Edits to a nanobody designed against human proteasome assembly chaperone 3

The starting design was a nanobody modelled against the strands and adjoining loops of human proteasome assembly chaperone 3. All structures and binding outcomes described here were computed, and none was measured in an assay.

Target sequence: MEDTPLVISKQKTEVVCGVPTQVVCTAFSSHILVVVTQFGKMGTLVSLEPSSVASDVSKPVLTTKVLLGQDEPLIHVFAKNLVAFVSQEAGNRAVLLAVAVKDKSMEGLKALREVIRVCQVW

Starting nanobody: EVQLVESGGGLVQPGGSLTLSCAASGFTYSPLVMAWYRQAPGKKRELVAGVLIVGLTNYMDSVKGRFTISRDNAKNSVYLQMNSLRAEDTAVYYCAALALTSRGLLRSYWGQGTLVTVSS

Predicted starting complex, target first:
Amino acid sequence: MEDTPLVISKQKTEVVCGVPTQVVCTAFSSHILVVVTQFGKMGTLVSLEPSSVASDVSKPVLTTKVLLGQDEPLIHVFAKNLVAFVSQEAGNRAVLLAVAVKDKSMEGLKALREVIRVCQVW
Amino acid sequence: EVQLVESGGGLVQPGGSLTLSCAASGFTYSPLVMAWYRQAPGKKRELVAGVLIVGLTNYMDSVKGRFTISRDNAKNSVYLQMNSLRAEDTAVYYCAALALTSRGLLRSYWGQGTLVTVSS
Repeated sequence: MEDTPLVISKQKTEVVCGVPTQVVCTAFSSHILVVVTQFGKMGTLVSLEPSSVASDVSKPVLTTKVLLGQDEPLIHVFAKNLVAFVSQEAGNRAVLLAVAVKDKSMEGLKALREVIRVCQVW
Repeated sequence: EVQLVESGGGLVQPGGSLTLSCAASGFTYSPLVMAWYRQAPGKKRELVAGVLIVGLTNYMDSVKGRFTISRDNAKNSVYLQMNSLRAEDTAVYYCAALALTSRGLLRSYWGQGTLVTVSS
């Protein structure tokens, strides 16, 4: 019997602040892929990696890197606020986030996090 | 060993069309992102278009409406349909992939490139 990697995926479409928004979450052994998209666009692709201190007991800090799209300070802060909880709950797995949303308000952020939680695969 | 092999480049007149193809092999998991980059002489390599494993796409502004990226996950292939070509599209085009290794590491992979020349 050959072991096959398991890929678990959930998706949901919700209206967030008046805009139809699709969320897809897919679990891999070392990463969670999170897609949050409006109008069918990939948007900005951001890698969120925990930067653990080796043997010292400390909380990992998430390092963000824009892999595709315009790299501006707001996207780094938004990405952390949107999916830091995913990394933490998933045993400090890294998150690959594809995000295409225009409204980055606190209200929108909270609503998006709730849709991501409906798509929990960790 | 992971390999990305581009094809379809060539000489074309302004306003013409080309389709670039990239065949990928050796991946444990289908790439999470496949993309086309280009590099013109004396310029930095720039992202042209990308596509996620779930089919969502992104394009640089200057190619929107003219180029279409698509992928076939069963074949691990990515395509770039280039229409209404302009002289500024002349470049070496590189296929790229972002994928997890069998050990779960996220890595970028690059092809050798295929030359597109748009001459008038």

Numbering is sequential along each chain and follows no antibody scheme. The binder's CDR1 lay against target Pro5, Phe28 and Leu96. CDR2 covered target Val35 and Thr37 and ran alongside the target loop from Gly40 to Gly43, while CDR3 reached target Phe28, Ser30, His31 and Leu96. Each mutant was made from, and compared with, the best binder so far, called the incumbent.

The first mutant had tyrosine in place of Asn58 (CDR2) and histidine in place of Leu105 (CDR3). Asn58 had touched target Met42 and hydrogen-bonded to the backbone of target Gly43, whereas Leu105 had grazed target Ser30. The edits made predicted binding worse. No reliable pose emerged, and neither edit could be blamed individually.

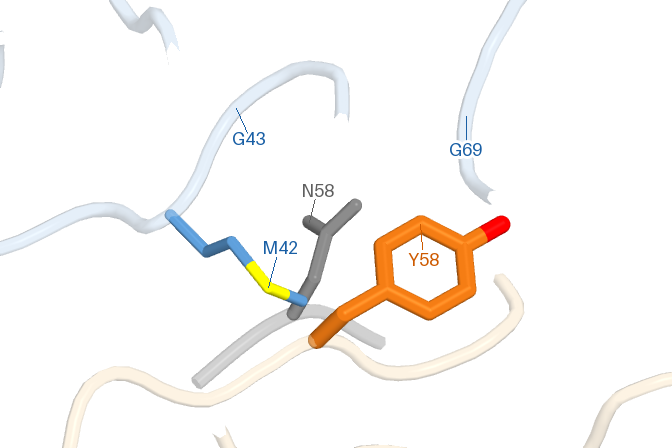
Tyrosine (orange, new side chain) in place of Asn58 (gray, old side chain), with target Met42, Gly43 and Gly69 (blue). Dashes in these pictures mark polar contacts in a single prediction; the discussion ignores those that don't recur across predictions.

Asparagine in place of Leu56 changed a CDR2 residue that had rested on target Thr37, Gly40, Lys41 and Met42. In its presence, modelled binding appeared diminished. The pose was too uncertain to show why.

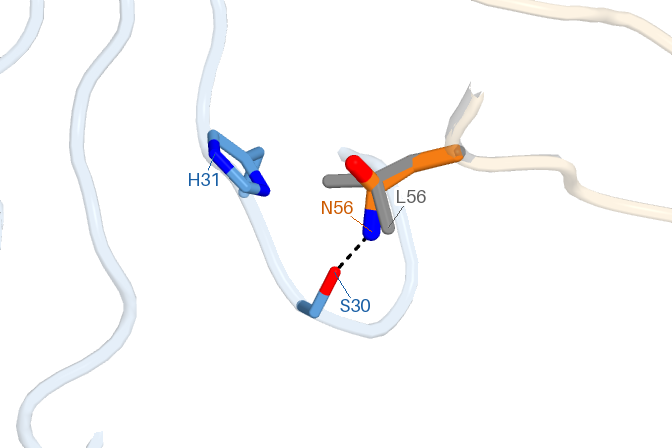
Asparagine in place of Leu56, with the old binder laid onto the new pose and target Ser30 and His31 drawn.

Asparagine in place of Leu56 was then paired with valine in place of Leu32, a CDR1 residue that had contacted target Phe28 and Leu96. Set against the incumbent, this mutant was predicted to be far superior, and both edits were carried forward. Val32 still touched target Leu96. Asn56 stayed against the target loop and hydrogen-bonded to target Gln22, Thr37 and the Lys41 backbone. Only the valine distinguished this mutant from the previous one, suggesting that a shorter side chain at position 32 let the asparagine-bearing binder settle into place.

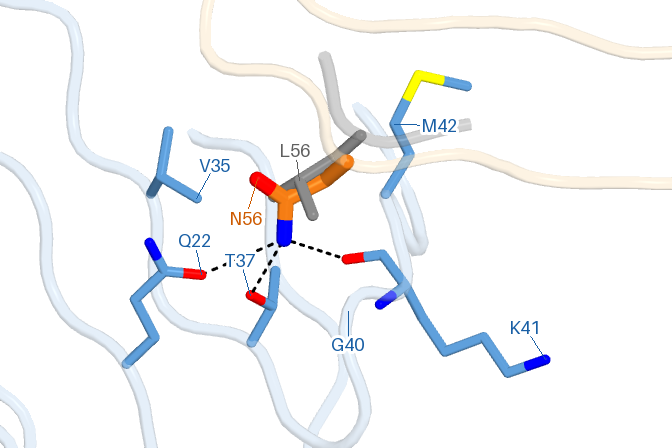
Asparagine in place of Leu56, with target Gln22, Val35, Thr37 and Gly40 to Met42.

Isoleucine in place of Leu52 altered a CDR2 contact with target Val35, Met42 and Ala98. The edit made computed binding far worse, and no dependable pose was found. Because the two side chains are isomers, shape probably mattered more than hydrophobicity.

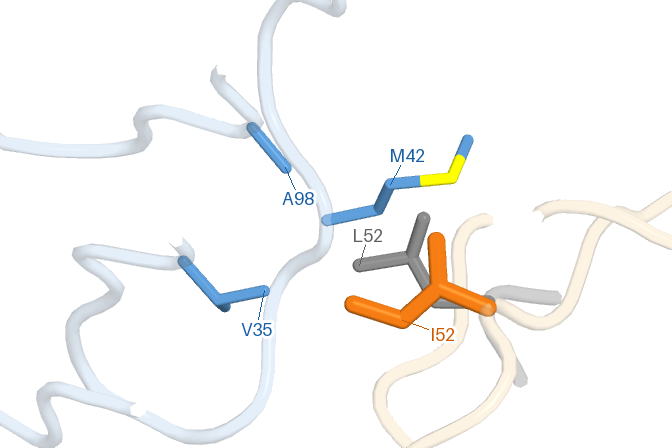
Isoleucine in place of Leu52, with target Val35, Met42 and Ala98.

Isoleucine in place of Asn56 changed the residue hydrogen-bonded to target Gln22, Thr37 and Lys41. With this edit, predicted binding appeared diminished. Ile56 touched target Lys41 and Met42 but made none of those bonds, suggesting that a bulky nonpolar group suited this partly polar spot poorly.

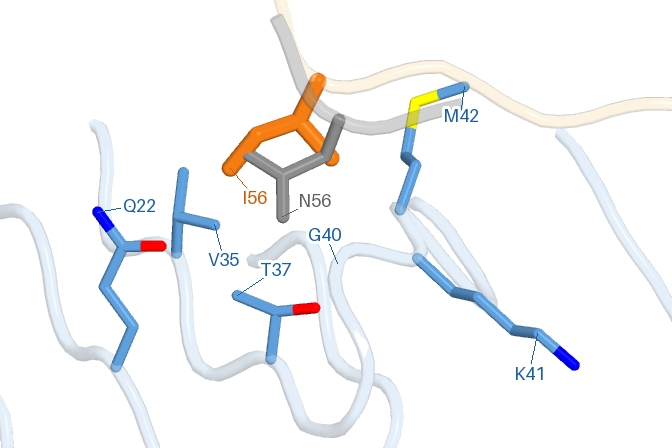
Isoleucine in place of Asn56, with target Gln22, Val35, Thr37 and Gly40 to Met42.

Serine in place of Tyr29 shortened a CDR1 residue that had lain against target Pro5 and Phe28 and hydrogen-bonded to target Ser29. The mutant's computed binding was about equal to the incumbent's, and the edit was not kept. The new serine made no lasting target contact, so the tyrosine's contacts seemed dispensable.

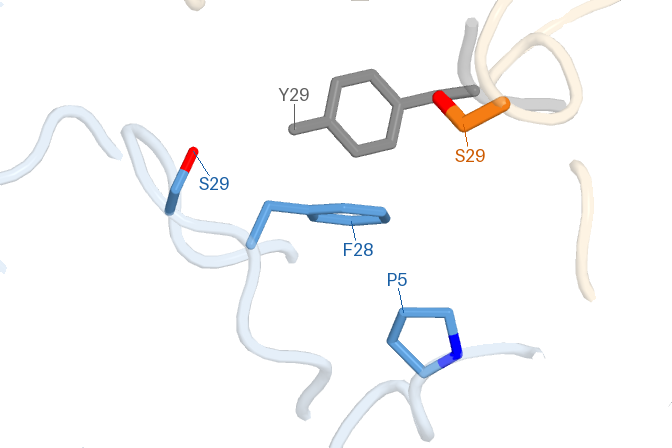
Serine in place of Tyr29, with target Pro5, Phe28 and Ser29.

Asparagine in place of Ser108 changed a CDR3 residue with no persistent target contact. The edit made the nanobody bind better in the prediction, and this mutant became the incumbent. Asn108 had no consistent partner on the target either, so the contacts did not explain the gain.

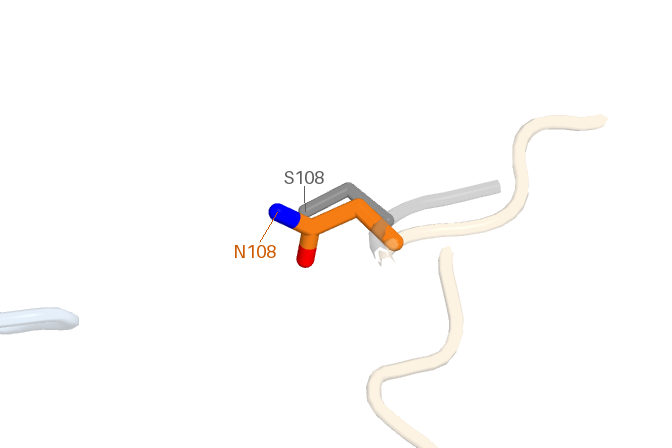
Asparagine in place of Ser108, with no target residue near enough to draw.

Methionine in place of Thr28 lengthened a CDR1 residue that had brushed target Pro5. In its presence, modelled binding was probably diminished. Met28 rested more fully on that proline, while hydrogen bonds from binder Tyr29, Asn56 and Asn58 were lost. Any penalty may have come from those shifts elsewhere.

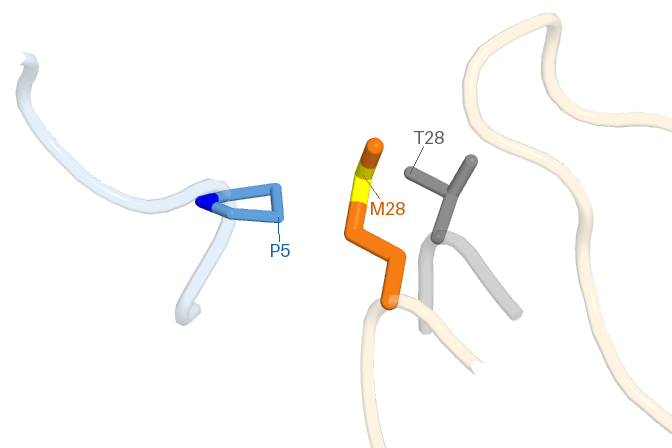
Methionine in place of Thr28, with target Pro5.

The next mutant carried leucine in place of Val33 (CDR1) and glutamine in place of Gly104 (CDR3). Val33 had contacted target Met42 and Leu68, and the Gly104 backbone had hydrogen-bonded to target Ser30. Against the incumbent, predicted binding was far inferior. Gln104 added hydrogen bonds to target Ser29, but Leu33 only skimmed target Met42 and Leu45. Binder Val32 and Leu52 also lost contact with target Leu96 and Val35, respectively. Loosened hydrophobic packing plausibly outweighed the new bonds, although the two edits' effects could not be separated.

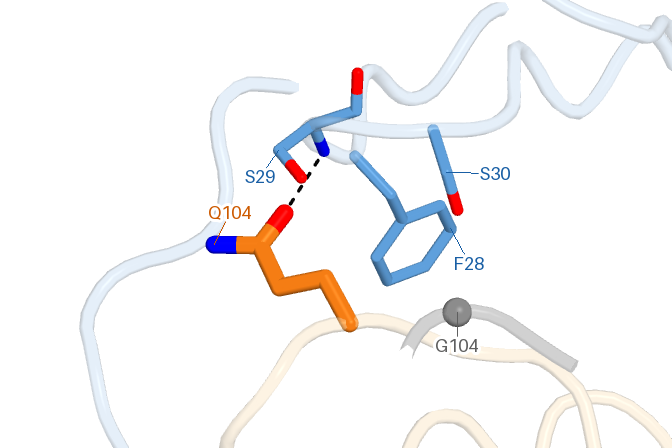
Glutamine in place of Gly104, with target Phe28, Ser29 and Ser30.

Methionine in place of Val32 changed the side chain facing target Leu33 and Leu96. The edit made expected binding far worse. The binder could not be placed with confidence, perhaps because the longer side chain lacked room against the target's strands.

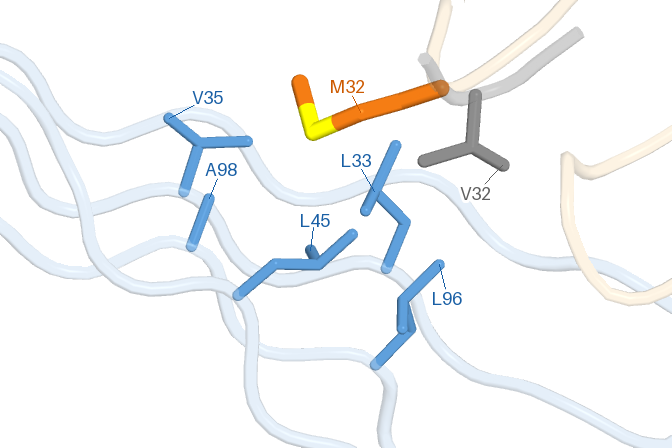
Methionine in place of Val32, with target Leu33, Val35, Leu45, Leu96 and Ala98.

Isoleucine in place of Leu100 altered a CDR3 contact with target Phe28 and His31. With this edit, computed binding appeared enhanced, and the mutant became the incumbent. Ile100 touched the same two residues. Its branching may have fitted their rings better, but the contacts alone did not show this.

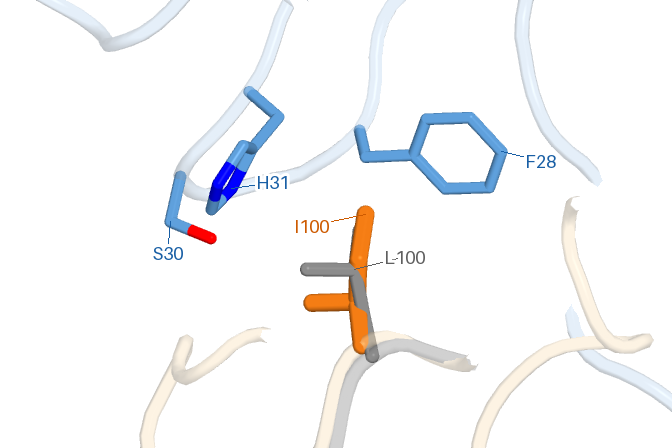
Isoleucine in place of Leu100, with target Phe28, Ser30 and His31.

Tryptophan in place of Thr28 came together with isoleucine in place of Val32. Thr28 had grazed target Thr4 and Pro5, and Val32 had sat against target Phe28, Leu33 and Leu96. Predicted binding was indistinguishable from the incumbent's, and neither edit was kept. Trp28 lay on target Pro5, and Ile32 retained the valine's partners, suggesting that either beta-branched residue could fit there.

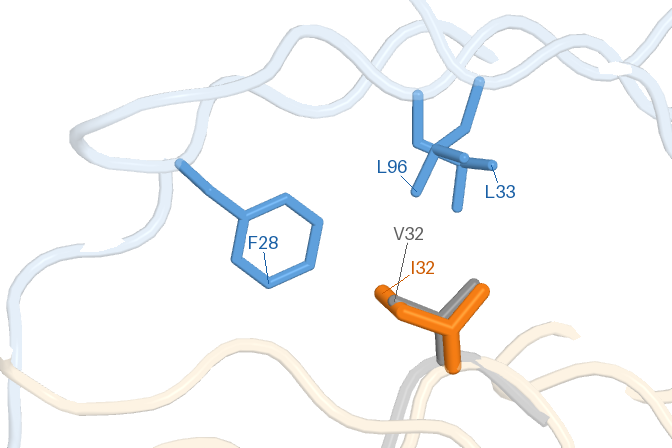
Isoleucine in place of Val32, with target Phe28, Leu33 and Leu96.

Glycine in place of Asn56 removed the side chain at a position hydrogen-bonded to target Gln22, Thr37 and Lys41. The edit made no clear difference to modelled binding and was not retained. Gly56 only brushed target Gly40 to Met42. The asparagine's bonds thus seemed inessential, and isoleucine's earlier penalty more likely reflected awkward bulk.

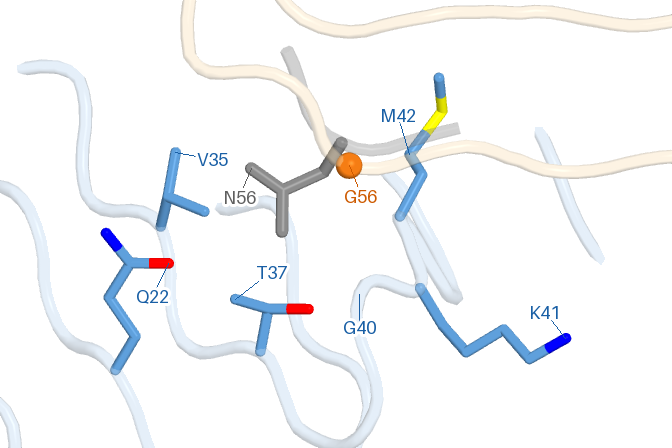
Glycine in place of Asn56, with target Gln22, Val35, Thr37 and Gly40 to Met42.

Glycine in place of the binder's Ser30 changed a CDR1 residue without a stable target contact. In its presence, predicted binding appeared unaffected, and the incumbent stood. Gly30 grazed target Thr4, and the backbones of binder Gly26 and Phe27 hydrogen-bonded to target Glu2. Contacts with this possibly mobile chain end seemed to add little.

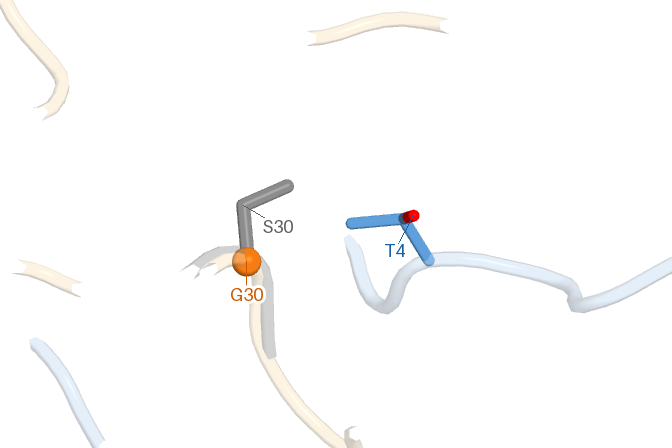
Glycine in place of binder Ser30, with target Thr4.

Isoleucine in place of Leu52 was tried on the current incumbent, where the leucine still met target Val35, Met42 and Ala98. The mutant's computed binding was found to be far inferior. Ile52 touched target Leu33 and Met42 but not Val35 or Ala98, and binder Asn56 lost its bond to target Thr37. Branching nearer the backbone probably kept isoleucine from filling the leucine's space.

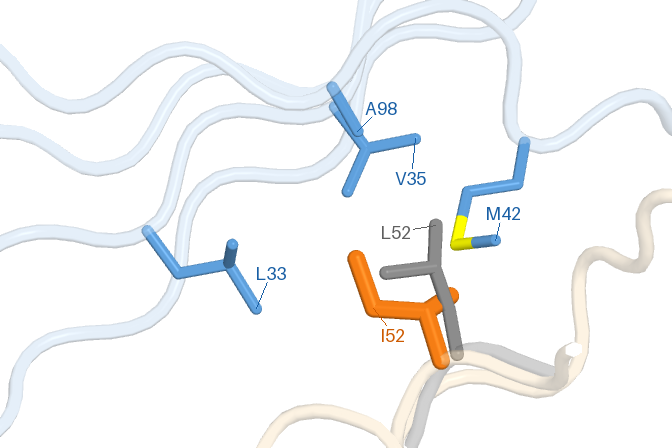
Isoleucine in place of Leu52, with target Leu33, Val35, Met42 and Ala98.

Phenylalanine in place of Val54 enlarged a CDR2 residue that had touched target Val35. The edit left predicted binding about the same and was not kept. The ring also reached target Val24 and Leu33, but binder Tyr29 and Val32 lost some contacts, which may have offset the wider coverage.

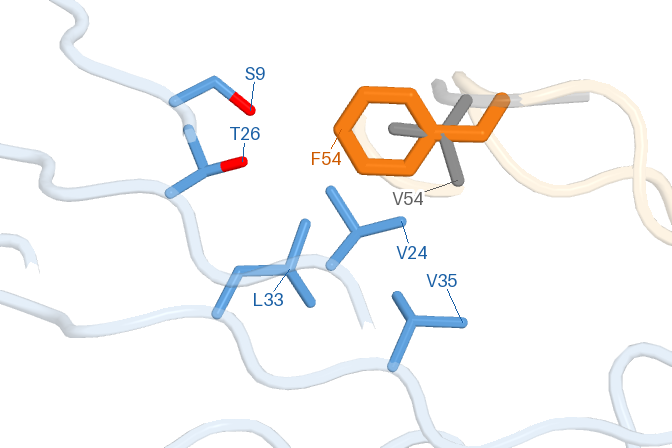
Phenylalanine in place of Val54, with target Ser9, Val24, Thr26, Leu33 and Val35.

Isoleucine in place of Asn56 was also repeated, the asparagine still being bonded to target Gln22, Thr37 and Lys41. With this edit, modelled binding appeared greatly diminished. No trustworthy pose emerged, but the result was consistent with a poor fit for isoleucine beside the target loop.

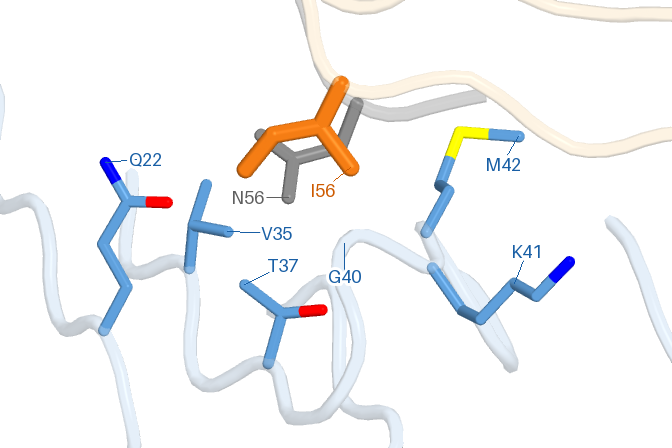
Isoleucine in place of Asn56, with target Gln22, Val35, Thr37 and Gly40 to Met42.

The best design overall had valine in place of Leu32, asparagine in place of Leu56, isoleucine in place of Leu100 and asparagine in place of Ser108. It was predicted to bind far better than the starting design, through a confidently modelled interface.

Final nanobody: EVQLVESGGGLVQPGGSLTLSCAASGFTYSPVVMAWYRQAPGKKRELVAGVLIVGNTNYMDSVKGRFTISRDNAKNSVYLQMNSLRAEDTAVYYCAALAITSRGLLRNYWGQGTLVTVSS

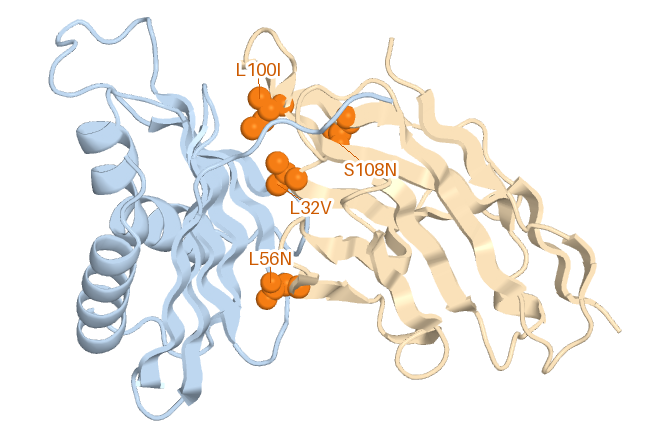
The whole final complex, with the target pale blue, the binder pale orange and side chains that differ from the start as orange spheres.

Taken together, the predictions favored closely fitted hydrophobic side chains against the target's strands. Binder position 32, facing target Phe28, Leu33 and Leu96, suited valine and apparently isoleucine, while position 52, facing target Val35, Met42 and Ala98, suited leucine. Isoleucine was preferred to leucine at position 100, beside target Phe28 and His31. Binder Thr57 and Asn58 held the backbone of the target's Gly40 to Gly43 loop through hydrogen bonds, and with Val32 present, either asparagine or glycine served at position 56. Asparagine was favored at position 108 for no evident reason.

The predictions argued against methionine at binder position 32 and isoleucine at 52 or 56, and against the paired edits at 33 and 104 or at 58 and 105. Extra contact with the target's amino terminus, or a ring at position 54, brought no predicted gain. Fit at the hydrophobic center seemed to matter more than added contact around it.